# Side-chain changes in a minibinder against an HPF/RaiA family protein

The target was an HPF/RaiA family ribosome-associated protein from Verrucomicrobiaceae.

Target sequence: MKTTINCTKHLDSEHTSVWETTRELIERKHEHLRHLHPDLNKAELHLRAFSRQSEVHLLVHDSRHRLIEAHASASNLDKSISLAFKRAEVQLAKPKHLQNR

Starting minibinder sequence: SPLSFSSLSPSEKKFVTDQLIIFVFLFEEQQEEEKEAKEKGEKPEKKKISMTVPPEVMRLWIQYLLESGDEDLFRRFLRAHAYFAQ

A model of the two together, with the target as the first chain:
């Protein structure tokens, strides 16, 4: 049945394009963040759907910290994702610069 | 009175349906990862992206699915909904 699933996604190119665009954006933003902060492990993205806006809750895991959280809301999903990652970047810059180790 | 799908602007309709598409593909990617992990004898990884769907959005999605007559997407939506709802 693997062939059937792949053919369906190929034939449904408009739906696949919506998903691929969103996934690629998330991956680019995550990789940019990891480039700046190589000790990050994984990111979790929690979406809340609405008719006129998207809410995004981003959780980023640091090897030393349990969790860095960022929230964003915008009328465009791409903007809400991008804003959440930007807010996480701001948060990450603070603790590392000031840590007494 | 609740907002109906047919009353949305073209851009609002696209925004709402794009979220439906993402919801369905999140499930399908998770299922594929679980299947591949099982074939390798590995534990599946926890999903990194999730979506919470309020009742008013769920209703708009159902209206769209009924109006469009896209039976394939409707079946895929029902499977995704059951998975994420437990």
């Amino acid at each position: 049945m693997k062939t059937t699933i792949n053919c369906t996604k190929h034939l449904d190119s408009e739906h696949t394009s919506v998903w691929e665009t969103t996934r690629e954006l998330i991956e680019r933003k995550h990789e940019h963040l990891r480039h700046l902060h190589p000790d990050l492990n994984k990111a979790e993205l929690h979406l809340r759907a609405f008719s006129r806006q998207s809410e995004v809750h981003l959780l980023v895991h640091d090897s030393r910290h349990r969790l860095i959280e960022a929230h964003a809301s915008a009328s465009n999903l791409d903007k809400s994702i991008s804003l959440a990652f930007k807010r996480a970047e701001v948060q990450l810059a603070k603790p590392k610069h000031l840590q007494n180790r | 009175s609740p907002l109906s799908f047919s009353s949305l602007s073209p851009s609002e309709k696209k925004f709402v349906t794009d979220q439906l598409i993402i919801f369905v593909f999140l499930f399908e990617e998770q299922q594929e990862e679980e299947k591949e992990a099982k074939e390798k004898g590995e534990k599946p990884e926890k999903k990194k992206i999730s979506m919470t769907v309020p009742p008013e959005v769920m209703r708009l999605w159902i209206q769209y699915l009924l109006e469009s007559g896209d039976e394939d997407l409707f079946r895929r939506f029902l499977r995704a909904h059951a998975y994420f709802a437990q």

All structures and effects on binding described here were computed with a model, and none was measured.

## The binder's strand and outlying positions

The first trial combined Leu3→Ser, in a loop near the binder's N terminus, with Ser50→Asn, in its strand. In this variant, the predicted interaction with the target was greatly weakened. Leu3 had only grazed the target's Ser51, whereas Ser50 had made backbone hydrogen bonds with the target's Leu45 and Leu47 and another hydrogen bond to its His46. The variant could not be placed reliably on the target. Asparagine, which tends to disfavor strands, may have disturbed the pairing, but the two changes could not be separated.

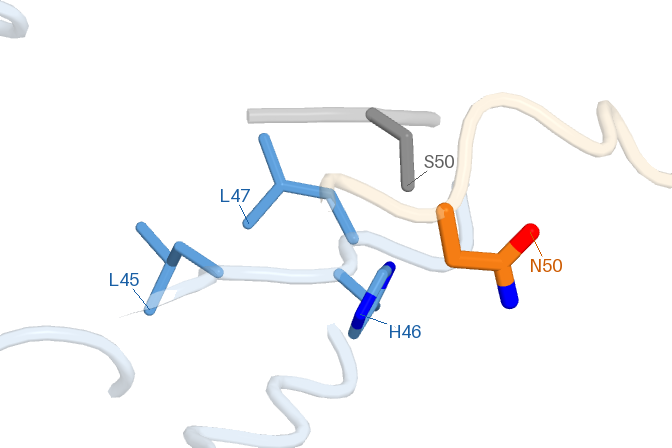
Ser50→Asn is superposed beside the target's Leu45, His46 and Leu47, with the old side chain in gray, the new one in orange and target residues in blue. These views use one predicted model apiece and draw its polar contacts as dashes; the text goes by what most predictions agree on, which may be fewer bonds.

The next trial made the change Leu73→Asp in the binder's third helix. The variant was predicted to bind far less tightly than the incumbent, the best design so far, and again no dependable complex emerged. Leu73 had barely reached the target's His15, too little contact to explain the loss. A charge in place of leucine may have disrupted the binder's own hydrophobic packing.

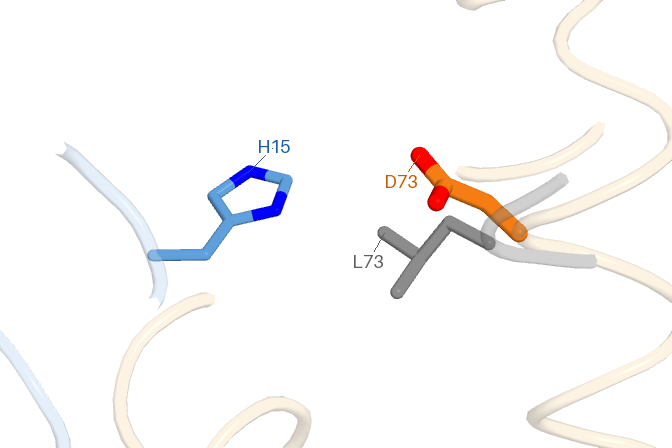
Leu73→Asp is superposed near the target's His15.

Predicted binding after Lys47→Leu, in the binder's strand, was much stronger. The lysine had made no lasting contact with the target, but the leucine packed against its His30 and Ala43. Elsewhere, the binder's Gln19 gained a hydrogen bond to the target's Ser54 and its Ile22 reached the target's Leu77, although its Glu29 came near the like-charged Glu27 of the target. A nonpolar side chain probably suited this spot between the target's helix and strand better than a flexible, charged one. The variant became the incumbent.

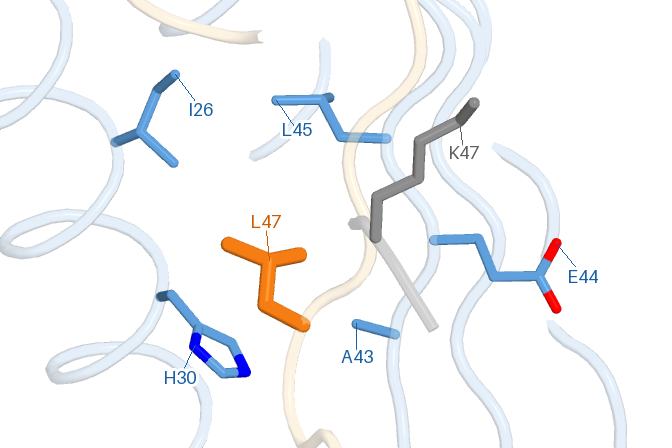
Lys47→Leu is superposed among the target's Ile26, His30, Ala43, Glu44 and Leu45.

In the variant carrying Lys48→Ala in the strand and Tyr64→Arg in the second helix, the predicted interaction was essentially preserved. Ala48 kept the lysine's backbone hydrogen bonds to the target's Ala43 and Leu45, and Arg64, like the tyrosine, only brushed the target's His15. The binder's Val16 lost contact with the target's Ser51. Position 48 appeared to work through its main chain, which alanine supplies equally well. Neither change was retained.

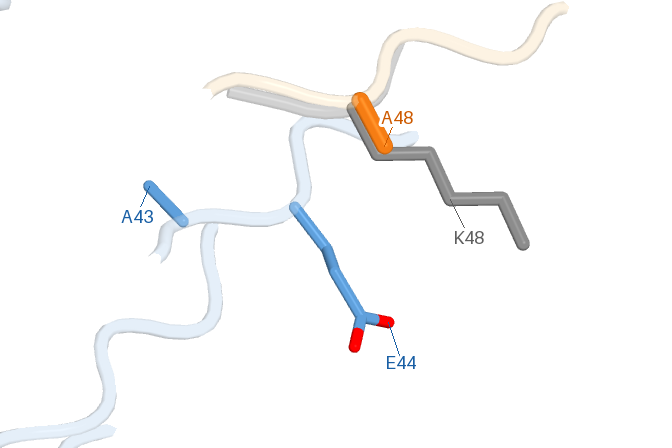
Lys48→Ala is shown beside the target's Ala43 and Glu44.

A variant pairing Gln19→Arg in the first helix with Lys48→Arg was predicted to bind less tightly than the incumbent. Arg48 maintained the backbone pairing. Arg19 still packed on the target's Ala49 and bonded to the backbone of its Phe50, but exchanged the hydrogen bond to its Ser54 for one to the backbone of its Gln53. The binder's Val57 shifted from the target's Ala49 to Ser51, which the binder's Val16 no longer touched. A longer, charged side chain may have fitted this polar site less well, although this trial alone could not apportion the loss.

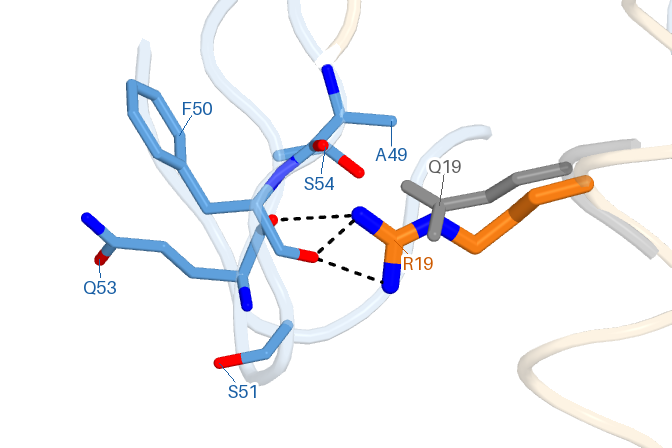
Gln19→Arg is shown with the target's Ala49, Phe50, Ser51, Gln53 and Ser54.

## The strand and its flanking loops

Predicted binding after Lys46→Met, in the loop before the binder's strand, was about the same. The lysine had packed against the target's Arg34 despite their shared positive charge. Methionine removed that pairing of like charges, kept the packing and the backbone bond to the target's Ala43, and also touched its Asn41. The repulsion had perhaps been mild and screened by water, and Lys46 stayed.

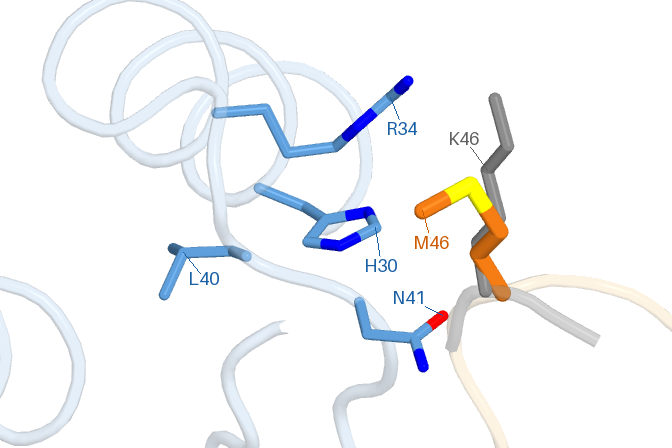
Lys46→Met is shown near the target's His30, Arg34, Leu40 and Asn41.

In the Pro54→Ser variant, altered in the loop after the strand, the predicted interaction was strengthened. Proline had packed on the target's Ala49 and Phe50. Serine kept the Phe50 contact and formed two hydrogen bonds to the Ala49 backbone, one through its own main chain. Proline has no amide hydrogen to donate, so its replacement plausibly allowed the strand pairing to extend. The binder's Glu56 also engaged the target's Ser51 as its Val16 let go, and its Lys46 gained a hydrogen bond to the target's Arg34. Ser54 was carried forward.

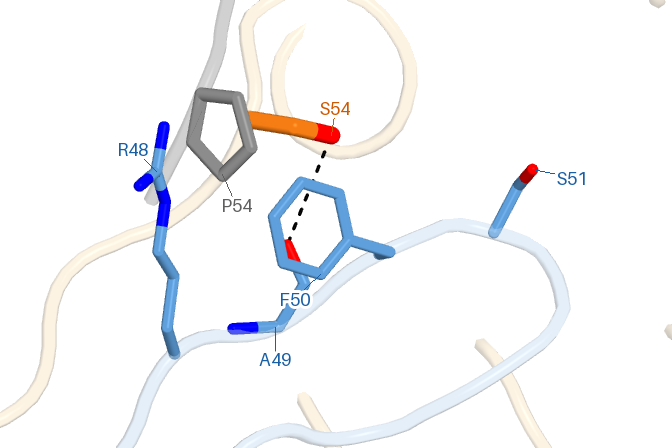
Pro54→Ser is shown beside the target's Arg48, Ala49, Phe50 and Ser51.

With Ser50→Thr and Val53→Ala, both in the strand, the binder was predicted to bind more tightly than the incumbent. Thr50 retained the serine's hydrogen bonds to the target's Leu45, His46 and Leu47 and added packing against His46. Ala53 scarcely touched the target's Ala49, on which the valine had rested, and the binder's Trp61 now packed there instead. The binder's Ser54 lost one bond to that alanine, and its Glu56 ceased packing on the target's Ser51. Threonine's preference for strands or the room left for tryptophan could explain the gain, and neither change was tested alone. Both entered the incumbent.

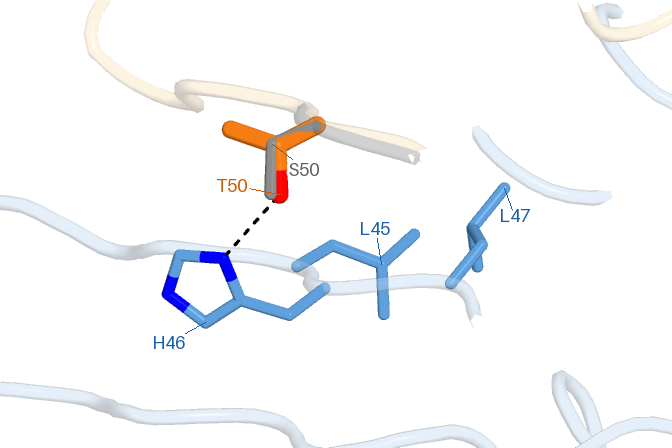
Ser50→Thr is shown against the target's Leu45, His46 and Leu47.

Predicted binding after Thr52→Glu, also in the strand, was about the same. Glutamate preserved the backbone bonds to the target's Leu47 and Ala49, and both packed against its Arg48 and formed a salt bridge with it. The binder's Glu56 regained its packing on the target's Ser51. An exposed ion pair often does little more than repay the cost of shedding water, which may be why the added contacts brought no advantage. Thr52 remained.

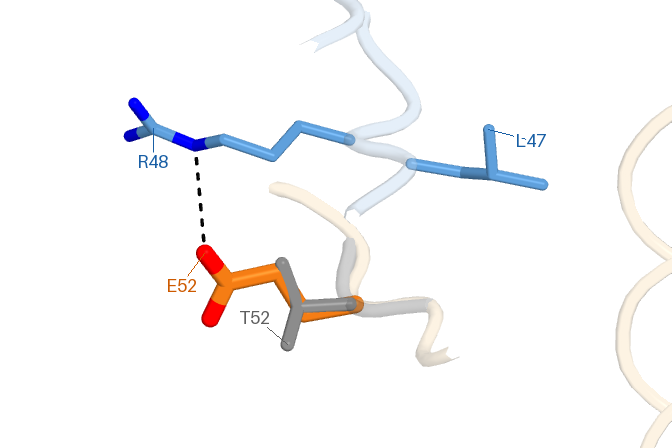
Thr52→Glu is shown with the target's Leu47 and Arg48.

## The helices and the target's Phe50–Gln53 loop

In the variant combining Glu29→Pro in the first helix with Val57→Leu in the second, the predicted interaction was weakened. Glu29 had made a hydrogen bond to the target's Trp19 and a salt bridge with its Arg23. Proline merely packed on both, though it removed the like charge near the target's Glu27. Leu57 touched the target's Ala49, Phe50 and Ser51, as valine had, but the binder's Gln19 and Trp61 lost their packing on Ala49, while its Phe25 reached the target's Leu11. Lost polar bonds, a helix strained by proline or crowding by leucine could each have contributed.

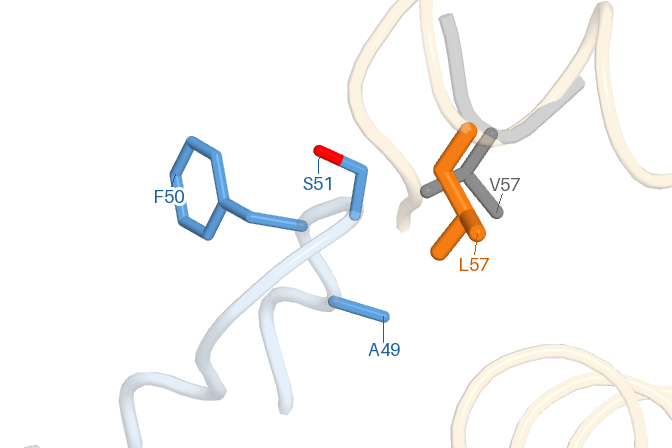
Val57→Leu is shown against the target's Ala49, Phe50 and Ser51.

The Phe15→Leu variant, altered in the first helix, was predicted to bind about as tightly as the incumbent. Phenylalanine had lain across the target's Ser51, Arg52, Gln53 and Ser75. Leucine reached only Arg52 and Gln53, while the neighboring binder residue Val16 took up the Ser51 contact. The aromatic ring thus seemed dispensable, but the change offered no gain and was not kept.

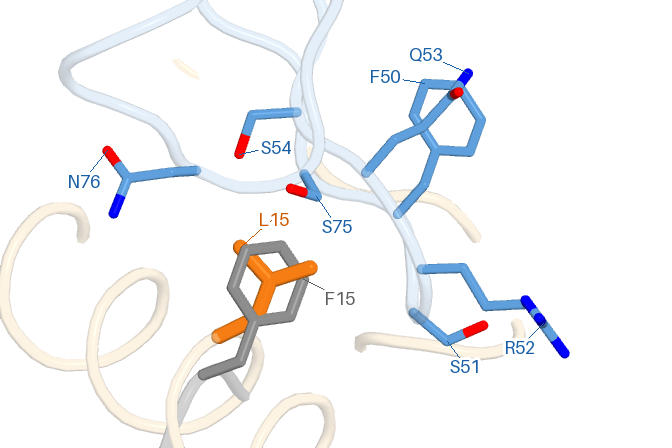
Phe15→Leu is shown near the target's Phe50 to Ser54, Ser75 and Asn76.

Predicted binding after Val57→Arg was weaker. Arginine still packed on the target's Ala49 and Ser51, but replaced valine's packing on its Phe50 with hydrogen bonds to the backbone of Phe50 and Ser51. The binder's Gln19 lost its own bond to that Phe50 backbone, and its Phe15 left the target's Ser51. Further away, the binder's Lys46 lost its hydrogen bond to the target's Arg34, and its Lys48 gained contact with the target's Glu44. The long side chain apparently displaced existing interactions, suggesting that a compact residue suited this site.

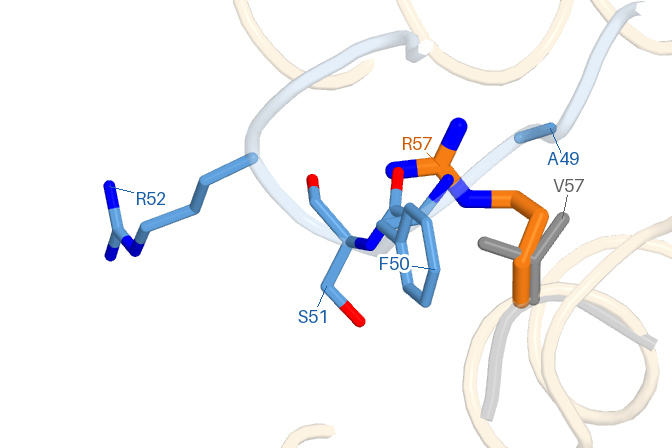
Val57→Arg is shown beside the target's Ala49, Phe50, Ser51 and Arg52.

## Hydrophobic contacts and the periphery

In the Ile49→Val variant, the predicted interaction was largely preserved. Shorter by one carbon, valine lost contact with Ile26 in the target's helix but still packed on Leu45 and Leu47 in its strand. Both side chains are β-branched and suit the binder's strand, and the extra reach seemed to matter little. Ile49 was retained.

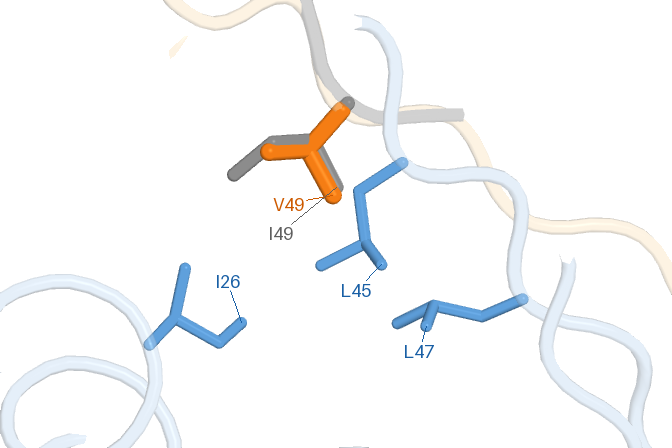
Ile49→Val is shown with the target's Ile26, Leu45 and Leu47.

A variant combining Phe15→Leu and Ile22→Val, both in the first helix, was predicted to bind about as tightly as the incumbent. Leu15 touched the target's Arg52, Gln53, Ser75 and Asn76, leaving its Ser51 to the binder's Val16, and the binder's Glu12 added packing on Arg52. Val22 lost the target's Val18 but held its Trp19, Thr22 and Leu77. This face of the helix appeared to accommodate two smaller nonpolar residues at once, and the incumbent stood.

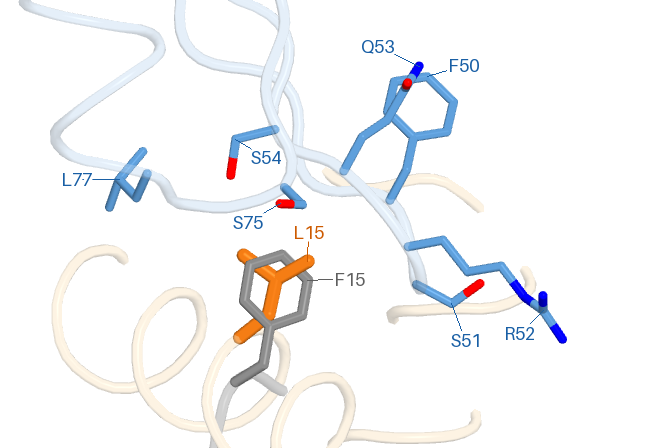
Phe15→Leu is shown among the target's Phe50 to Ser54, Ser75 and Leu77.

Predicted binding after Asp72→Val, in the third helix, was about the same. Neither residue made persistent contact with the target, so removing the charge had no evident way to affect the interface. Asp72 stayed.

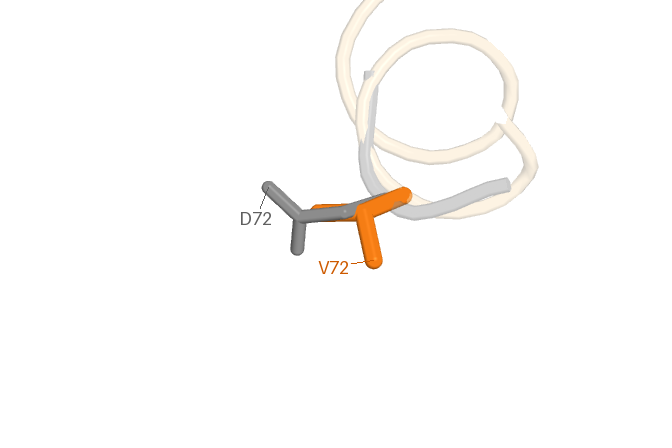
Asp72→Val is shown, with no target residue close enough to be drawn.

In the His81→Leu variant, altered further along that helix, the predicted interaction was essentially preserved. Both side chains lay out of the target's reach, leaving the added hydrophobicity without a partner there. The change was not adopted.

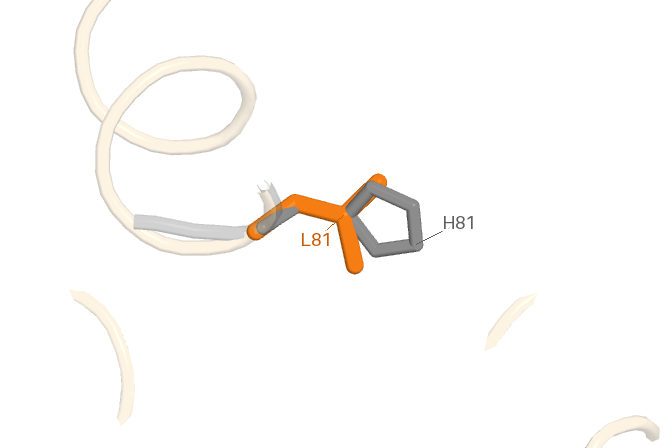
His81→Leu is shown without target residues, none being near enough to draw.

The variant carrying Ile22→Val alone was predicted to bind about as tightly as the incumbent. Valine again gave up the target's Val18 while packing on its Trp19, Thr22 and Leu77, and the binder's Phe15 gained contact with the target's Asn76. The three retained contacts appeared sufficient, but Ile22 remained in place.

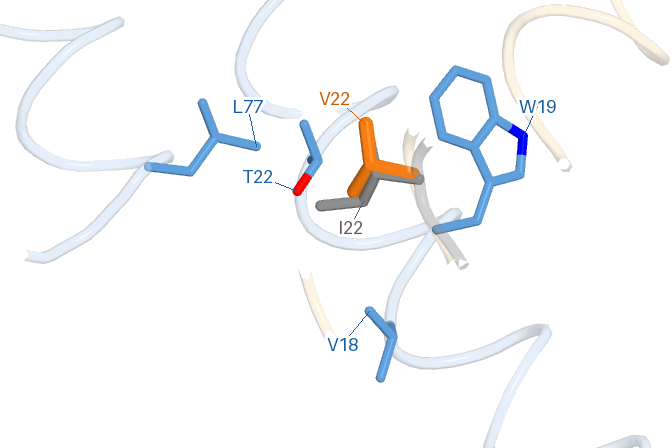
Ile22→Val is shown against the target's Val18, Trp19, Thr22 and Leu77.

Predicted binding after Lys48→Arg alone was about the same, and Lys48 was kept. Like lysine and alanine, arginine made the backbone bonds to the target's Ala43 and Leu45. Its neutrality here suggested that Gln19→Arg had caused the earlier loss when the two were paired, although the incumbent had since changed.

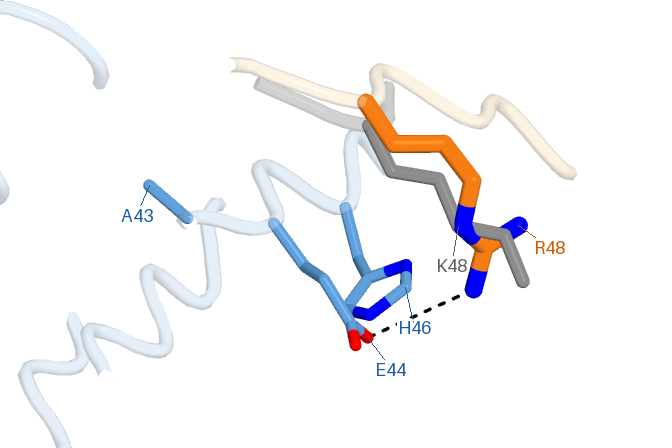
Lys48→Arg is shown near the target's Ala43, Glu44 and His46.

## The interface as a whole

The best design carried Lys47→Leu, Ser50→Thr, Val53→Ala and Pro54→Ser. It was predicted to bind far more tightly than the starting design, with a confidently modelled interface.

Final sequence: SPLSFSSLSPSEKKFVTDQLIIFVFLFEEQQEEEKEAKEKGEKPEKLKITMTASPEVMRLWIQYLLESGDEDLFRRFLRAHAYFAQ

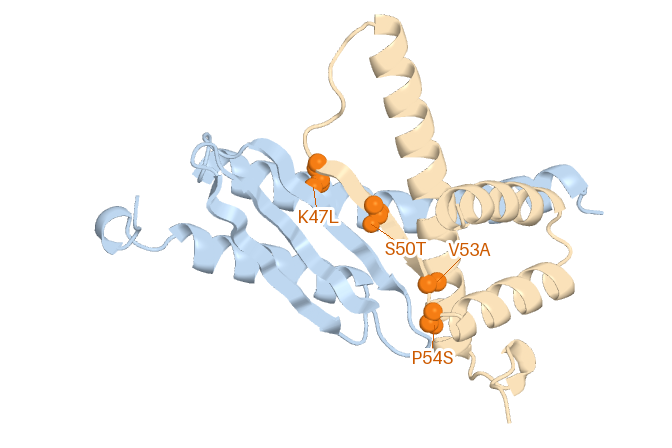
The whole final complex is shown with the target in pale blue, the binder in pale orange and the side chains that differ from the start as orange spheres.

The predictions favored a binder that paired its backbone with the target's strand from Ala43 to Ala49, using binder positions 46, 48, 50, 52 and 54. The clearest gain came from leucine in place of lysine at binder position 47, against the target's His30 and Ala43. Serine, with its free backbone amide, was preferred to proline at 54, and threonine at 50 was favored together with alanine at 53. Isoleucine or valine served at 49, while positions 46, 48 and 52 tolerated the substitutions tried.

Along the binder's first helix, the modelled interface used nonpolar residues at 21, 22, 25 and 26 against the target's helix around Val18 and Trp19, with Glu29 bonding to the target's Trp19 and Arg23. Near the target's Phe50–Gln53 loop, the predictions favored glutamine at binder position 19, compact valine at 57, and phenylalanine or leucine at 15.

The predictions argued against aspartate at binder position 73, arginine at 57 and probably at 19, and the pairs Leu3→Ser with Ser50→Asn and Glu29→Pro with Val57→Leu. Neither an added salt bridge to the target's Arg48 nor nonpolar residues beyond the target's reach improved predicted binding.